Engineer: The site's most distinctive residue is a tryptophan on a helix of the target, a DUF4248 domain-containing protein from a Porphyromonadaceae bacterium.

The target sequence: MKNDELPFRIRAYAFTELAQLYFIGSTPLMATKALGRWIHSTPGLRNALLAAGWRPYMKILPPKVVECFVDHLGAP

The starting minibinder, 91 residues long: GLPIRRVELVLIRSKEGPGARAYDSDGNLLFIYPESPDDRPKGFEQNPRYRHLSPEEREALIVRTIERILEILRRNQERHGYEVRIRVREE

Here is the predicted structure of the unmutated complex.
Amino acid sequence: MKNDELPFRIRAYAFTELAQLYFIGSTPLMATKALGRWIHSTPGLRNALLAAGWRPYMKILPPKVVECFVDHLGAP
Amino acid sequence: GLPIRRVELVLIRSKEGPGARAYDSDGNLLFIYPESPDDRPKGFEQNPRYRHLSPEEREALIVRTIERILEILRRNQERHGYEVRIRVREE
Repeated sequence: MKNDELPFRIRAYAFTELAQLYFIGSTPLMATKALGRWIHSTPGLRNALLAAGWRPYMKILPPKVVECFVDHLGAP
Repeated sequence: GLPIRRVELVLIRSKEGPGARAYDSDGNLLFIYPESPDDRPKGFEQNPRYRHLSPEEREALIVRTIERILEILRRNQERHGYEVRIRVREE
């Protein structure tokens, strides 16, 4: 499938963009809610994100923050 | 929140397609996919990456997404030692 062939890369992402990669077929709002829920429910993820420079409501995630998501959740 | 000791994953079969929900041992919702039946049509239509897909292609991506959610849960189980239980539910 065309979308299955697009490799995920570590780079800056909008938070909604990353969320929609994890939750394919979700609107931006609902994907954002889902990923936000995972930050809360995944042990250690929130603290690791904060240490990497992430802050709540951050709209653009720099590559090191994206790398932190991938380290805890795997690549989308 | 409380430490996660168990995750119950509920795989959904429905006329609107496959879905998944996950709960911790206290019943707190960890995720839901799709968030609602209406979200899924909107999400595919509004996203330039996916709006051109056929119904069959959309279902394949939904199945892949559920498979990746399972991979994430197993990775977290391995890392944090919680139990994962899987149920199937018709809706």

Analyst: That is target Trp38, against which binder Phe31, Ile69 and Ile72 rest. Every structure and binding effect here comes from computation, not experiment.

Engineer: Binder Arg68, in helix 2, hydrogen-bonds to the target's Ala75 backbone and touches Pro76. Is p.Arg68Ile neutral?

Analyst: No, it's predicted to be detrimental. Isoleucine only grazes target Tyr22, probably lacking the reach and the donor group to hold the target's tail.

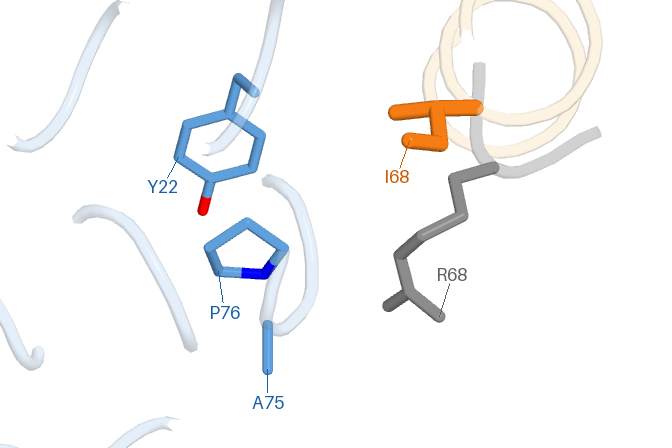
The p.Arg68Ile replacement near target Tyr22, Ala75 and Pro76, with the old side chain gray, the new one orange and target residues blue. Here and below, any dashes link polar atoms that lie close in one sampled model; some don't hold up in repeat predictions, and the text doesn't count them.

Engineer: Binder loop residue Leu29 leans on target Arg37. Does p.Leu29Lys bind tighter or looser?

Analyst: Tighter, as modelled, so it becomes the current lead. Lysine keeps that contact, and binder Asn76 gains one with target Pro43. With like charges now close together, the gain has no clear explanation.

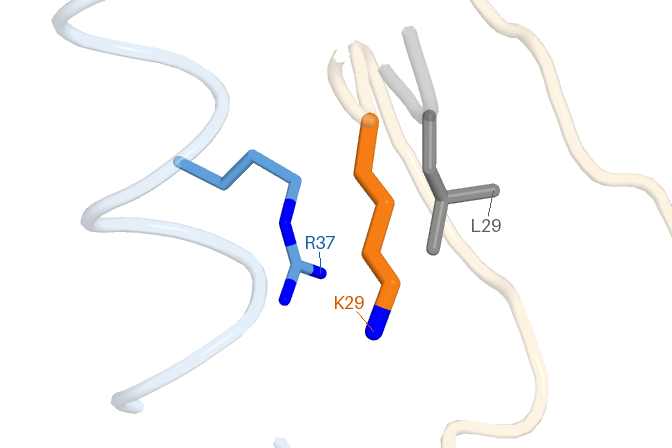
p.Leu29Lys beside target Arg37.

Engineer: Binder Ser25 has no steady contact, Tyr33 in strand 3 touches target Phe23 and bonds to the Ile24 backbone, and Leu61 meets Ile24. Do p.Ser25Glu, p.Tyr33Phe and p.Leu61Ile together improve or worsen binding?

Analyst: They worsen predicted binding. Glu25 stays free and the other two keep their packing, but phenylalanine has no hydroxyl for the hydrogen bond. That is a plausible cause, though not isolated.

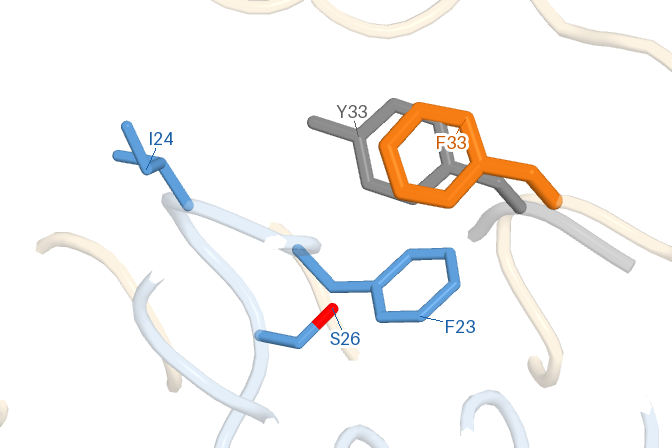
p.Tyr33Phe with target Phe23, Ile24 and Ser26.

Engineer: Binder loop residues Asn28 and Tyr82 have no steady partners. Do p.Asn28Tyr and p.Tyr82Trp make a better or worse binder?

Analyst: A better one by prediction, and both enter the current lead. Trp82 lies against target Trp38, Ser41 and Pro43, while Tyr28 brushes Arg37, His40 and Ser41. The larger side chains may bury more surface, but neither earns the credit alone.

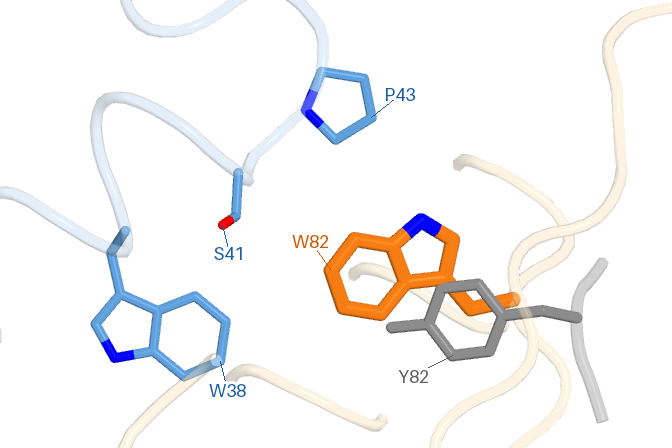
p.Tyr82Trp with target Trp38, Ser41 and Pro43, the old binder laid onto the new pose.

Engineer: Binder Pro48, in a loop, makes no lasting target contact. Is p.Pro48Asn neutral?

Analyst: No, it's predicted to be highly detrimental, and no reliable binding arrangement emerges. Proline's rigidity may shape this loop.

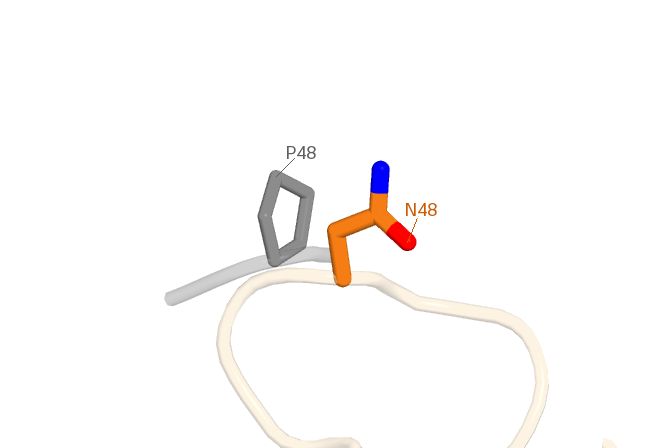
p.Pro48Asn, with no target residue close enough to draw.

Engineer: Binder Tyr33 bonds to the target's Ile24 backbone. Is p.Tyr33Ser tighter or looser than the current lead?

Analyst: Far looser, in the model. Serine touches target Ser26 instead, and binder Glu35 and Asp39 lose bonds to Arg37 and the Thr27 backbone. A hydroxyl apparently needs the ring's reach here.

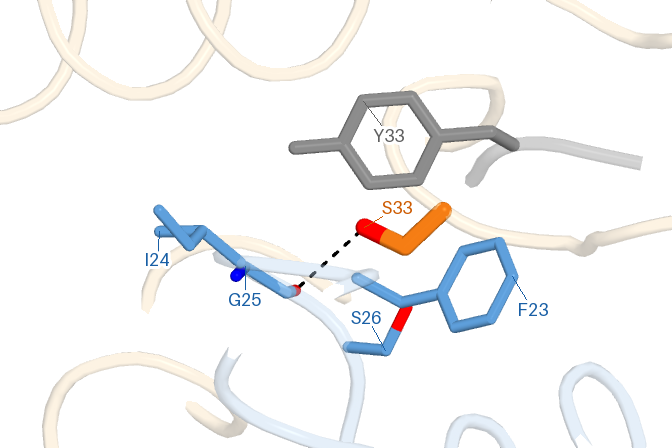
p.Tyr33Ser beside target Phe23, Ile24, Gly25 and Ser26.

Engineer: Binder Glu57, in helix 2, touches target Met1. Does p.Glu57Val improve or worsen binding?

Analyst: Neither; it's predicted to be about neutral and isn't kept. Valine loses the contact, suggesting that the target's first residue contributes little.

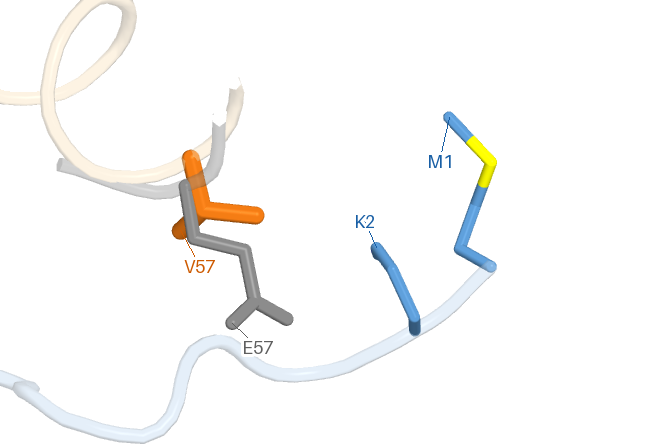
p.Glu57Val near target Met1 and Lys2.

Engineer: Binder Arg5, in strand 1, grazes target Ser41, and Tyr33 still bonds to Ile24. Does p.Arg5Lys with p.Tyr33Ser give a better or worse binder?

Analyst: A much worse one, as computed. Lys5 settles against target Ser41, but Ser33 finds no steady partner. Given the serine's effect alone, it probably explains the drop.

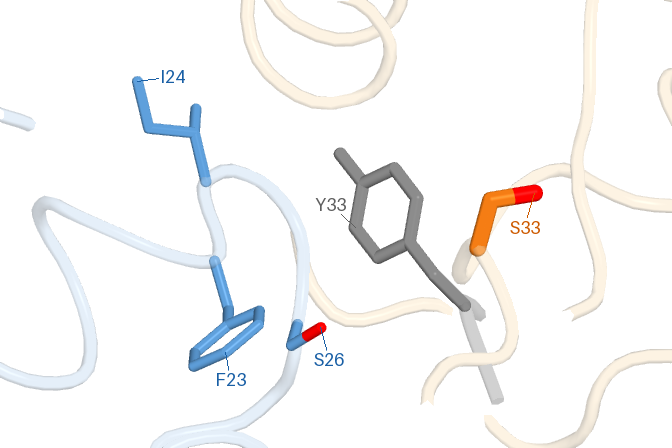
p.Tyr33Ser near target Phe23, Ile24 and Ser26.

Engineer: Binder Arg5 has just that light contact with target Ser41. Is p.Arg5Phe neutral?

Analyst: No, the prediction is detrimental. The ring also merely skims Ser41, while binder Thr65 loses its bond to the target's Ile24 backbone and His80 leaves Pro43. The extra bulk may unsettle the fit.

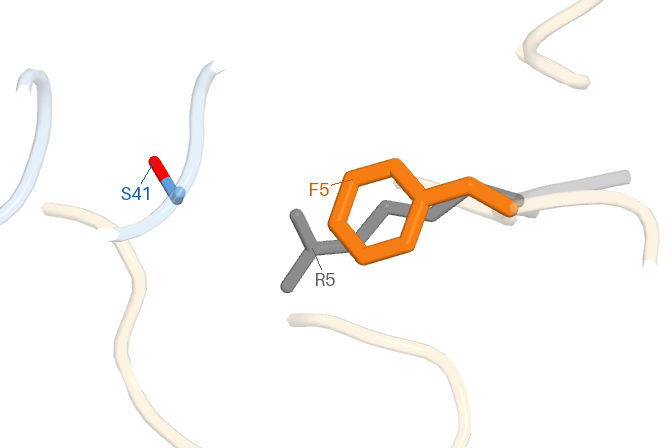
p.Arg5Phe beside target Ser41.

Engineer: Binder Tyr28 brushes target Arg37, His40 and Ser41. Loop residue Glu35 touches target Met30 and forms salt bridges with Lys33 and Arg37, and binder Arg40 grazes Gly25. With p.Tyr28Met, p.Glu35Tyr and p.Arg40Pro, tighter or looser?

Analyst: Much looser, by prediction. None of the new residues holds a contact. Losing the acid could matter, as could putting proline in helix 1.

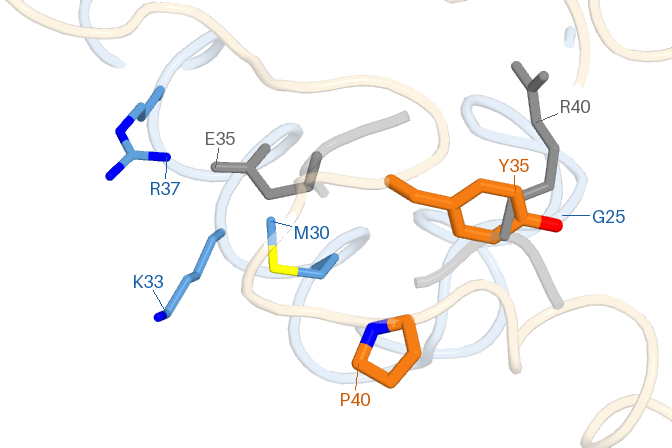
p.Glu35Tyr and p.Arg40Pro with target Gly25, Met30, Lys33 and Arg37.

Engineer: Binder Tyr50 rests on target Ile24, Ile69 has no steady contact, and Arg75 bonds to the Asp71 backbone while touching Leu73 and Gly74. Do p.Tyr50Asp, p.Ile69Val and p.Arg75Val improve or worsen binding?

Analyst: They sharply worsen predicted binding, leaving no dependable pose. Aspartate seems a poor partner for an isoleucine, and valine cannot supply arginine's hydrogen bond, but the effects can't be separated.

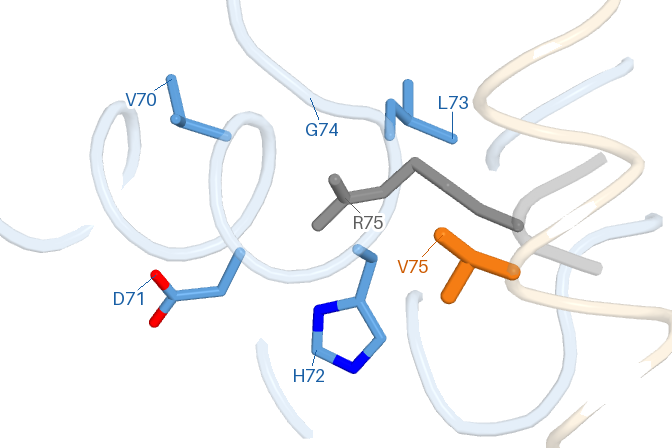
p.Arg75Val near target Val70 through Gly74, the variant laid onto the earlier design's pose.

Engineer: Binder Glu35 pairs with target Lys33 and Arg37, Arg64 pairs with Glu5, and His80 touches Pro43. Do p.Glu35Trp, p.Arg64Lys and p.His80Gln make a better or worse binder?

Analyst: A far worse one in the model. Trp35 covers target Met30, Lys33, Ala34 and Arg37, Lys64 has no partner, and Gln80 hardly reaches Pro43. The added packing apparently can't offset the lost salt bridges.

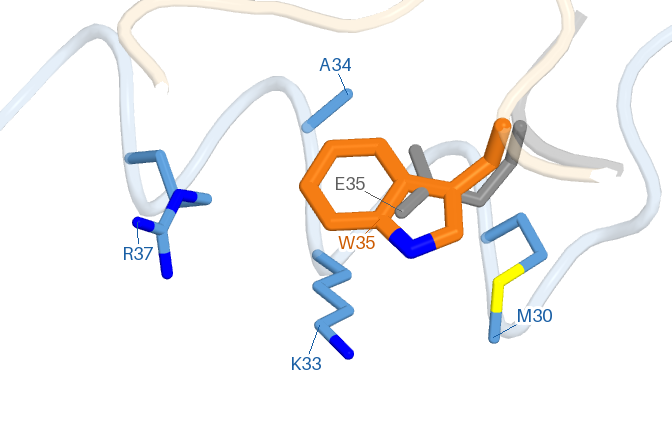
p.Glu35Trp against target Met30, Lys33, Ala34 and Arg37.

Engineer: Binder Arg79, in helix 2, hydrogen-bonds to the target's Asp71 backbone. Is p.Arg79Tyr neutral?

Analyst: No, it's expected to weaken binding. Tyrosine makes no stable contact. A long, flexible donor probably suits that backbone oxygen better than a stiff ring.

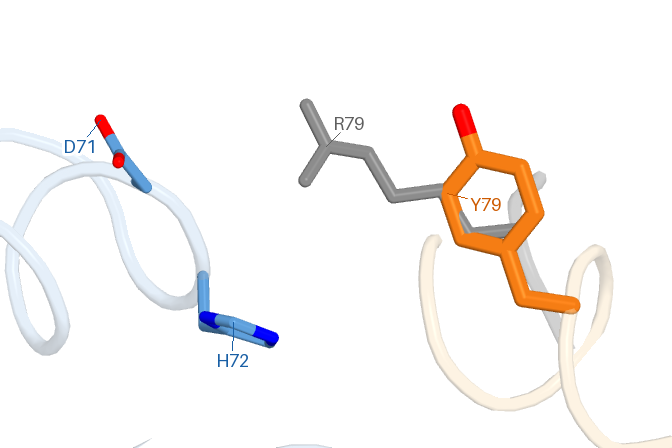
p.Arg79Tyr near target Asp71 and His72.

Engineer: Binder Phe31 touches target Phe23 and Trp38, Ile32 grazes Arg37, and Ile72 meets Trp38 and Leu73. Are p.Phe31Tyr, p.Ile32Glu and p.Ile72Arg together tighter or looser?

Analyst: Tighter, as predicted, so all three join the current lead. Tyr31 keeps only Phe23, and Glu32 has no steady contact. Arg72 retains isoleucine's partners, adds target Tyr22 and bonds to the Leu73 backbone. Its greasy stem and polar tip could explain the gain, though no trial isolates it. Binder Tyr28 and Lys29 also gain bonds to target Arg37.

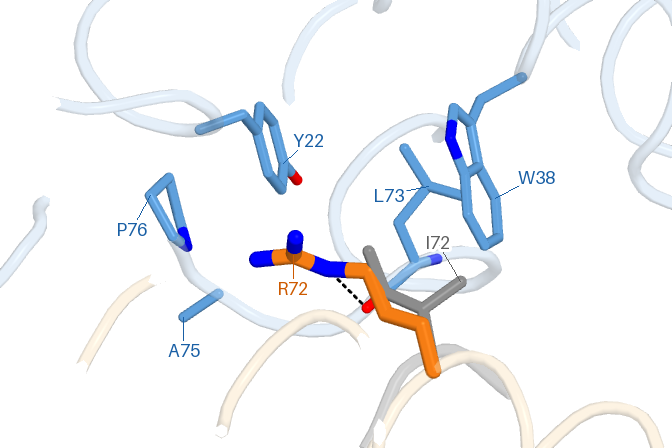
p.Ile72Arg among target Tyr22, Trp38, Leu73, Ala75 and Pro76.

Engineer: Binder Gly43, in helix 1, skims target Gly25, Ser26 and Thr27. Does p.Gly43Val improve or worsen binding?

Analyst: It worsens computed binding. Valine presses on Gly25, and binder Tyr28 and Lys29 lose their bonds to target Arg37, although Asp24 and Asp26 gain salt bridges to it. A branched side chain may crowd the target's loop.

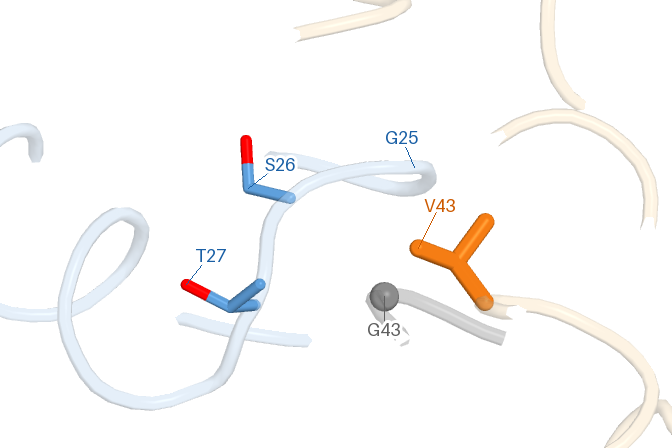
p.Gly43Val beside target Gly25, Ser26 and Thr27.

Engineer: Binder Lys29 touches target Arg37 and bonds to it through its own backbone, and Gln46 rests on Pro28. Do p.Lys29Leu and p.Gln46Arg make a better or worse binder?

Analyst: A much worse one, by prediction. Leu29 keeps only the packing, Arg46 loses Pro28, and binder Glu35 loses its bridge to Arg37. This fits the earlier preference for lysine, but Arg46 may share the blame.

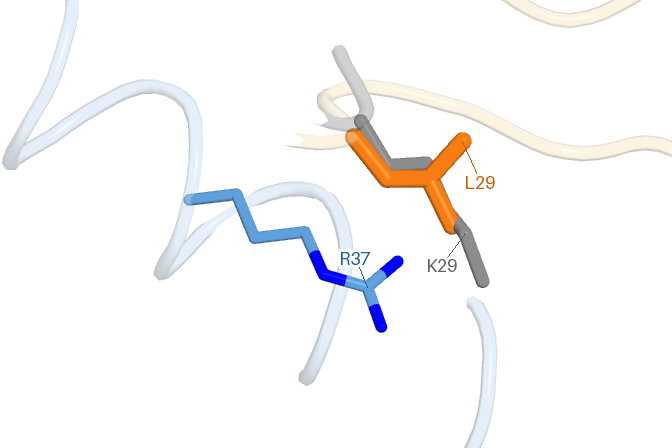
p.Lys29Leu beside target Arg37.

Engineer: Binder His80, in helix 2, lies against target Pro43. Is p.His80Phe neutral?

Analyst: Yes, roughly neutral as modelled, and the current lead stays. Phenylalanine keeps the contact, so either flat ring seems to suit the proline.

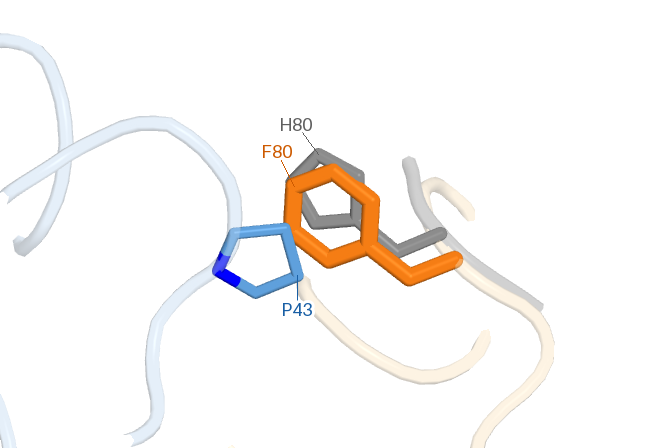
p.His80Phe against target Pro43.

Engineer: Binder Arg5 and Glu16 now lack steady contacts, and Gly43 skims target Gly25 through Thr27. With p.Arg5Phe, p.Glu16Asn and p.Gly43Val, tighter or looser?

Analyst: Looser, in the prediction. The binder shifts, and Phe5 reaches target Trp38, Ser41, Thr42 and Pro43. Asn16 stays free and Val43 only brushes the loop. Binder Tyr28 and Lys29 lose their bonds to Arg37, so the new packing may come at their expense.

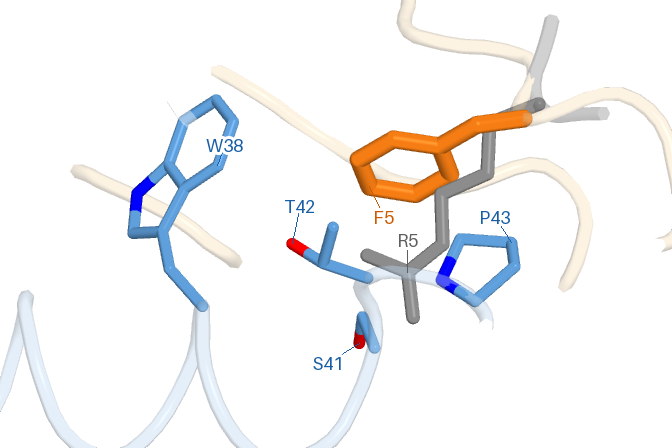
p.Arg5Phe with target Trp38, Ser41, Thr42 and Pro43, the old binder laid onto the new pose.

Engineer: Binder Tyr33 now touches target Gly25 and bonds to its backbone, with Gly43 skimming the same loop. Do p.Tyr33Ser and p.Gly43Val improve or worsen binding?

Analyst: They greatly worsen predicted binding. The pose moves, Ser33 scarcely meets Gly25, and Val43 presses on Gly25 through Thr27. Each replacement is unfavorable alone, so both probably contribute.

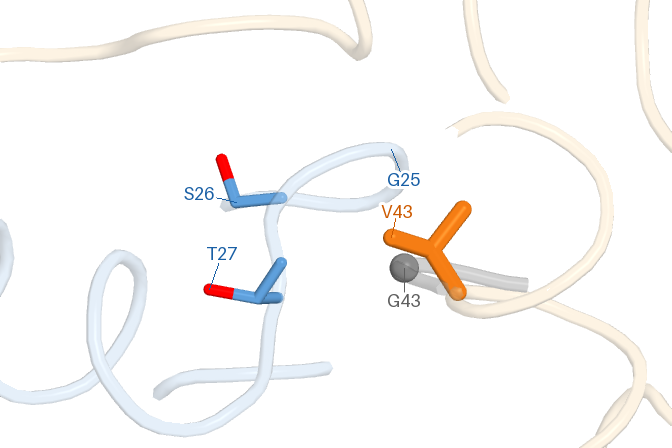
p.Tyr33Ser's companion replacement, p.Gly43Val, against target Gly25, Ser26 and Thr27.

Engineer: Which design comes out best?

Analyst: The one carrying p.Asn28Tyr, p.Leu29Lys, p.Phe31Tyr, p.Ile32Glu, p.Ile72Arg and p.Tyr82Trp. It is predicted to bind far better than the start, with a confidently modelled interface.

Its sequence: GLPIRRVELVLIRSKEGPGARAYDSDGYKLYEYPESPDDRPKGFEQNPRYRHLSPEEREALIVRTIERILERLRRNQERHGWEVRIRVREE

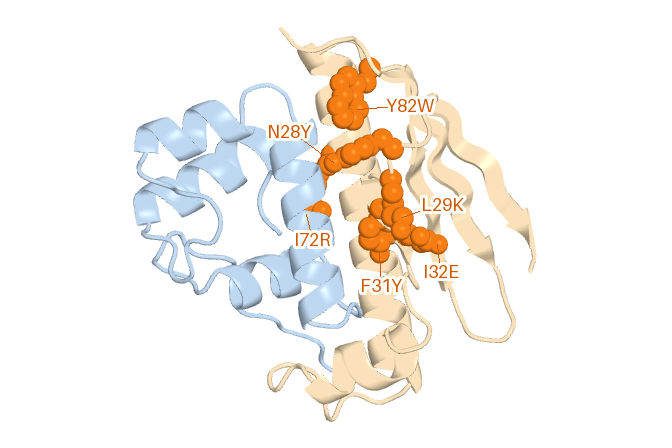
The whole final complex, target pale blue and binder pale orange, with side chains that differ from the start as orange spheres.

Engineer: What does this target want from a binder?

Analyst: The predictions favor binder Tyr33 reaching the backbone of the target's Ile24–Gly25 loop, and long donors, Arg68 and Arg79, facing the target's tail. They favor lysine over leucine at binder position 29 and accept histidine or phenylalanine at 80. On evidence from grouped replacements, they also favor arginine at 72 beside target Trp38, large aromatics at 28 and 82 along target Arg37 through Pro43, and an acid at 35 facing Arg37. They favor keeping binder Pro48 and Gly43, and disfavor shrinking Tyr33, putting phenylalanine at 5, or trading polar anchors for hydrophobic bulk.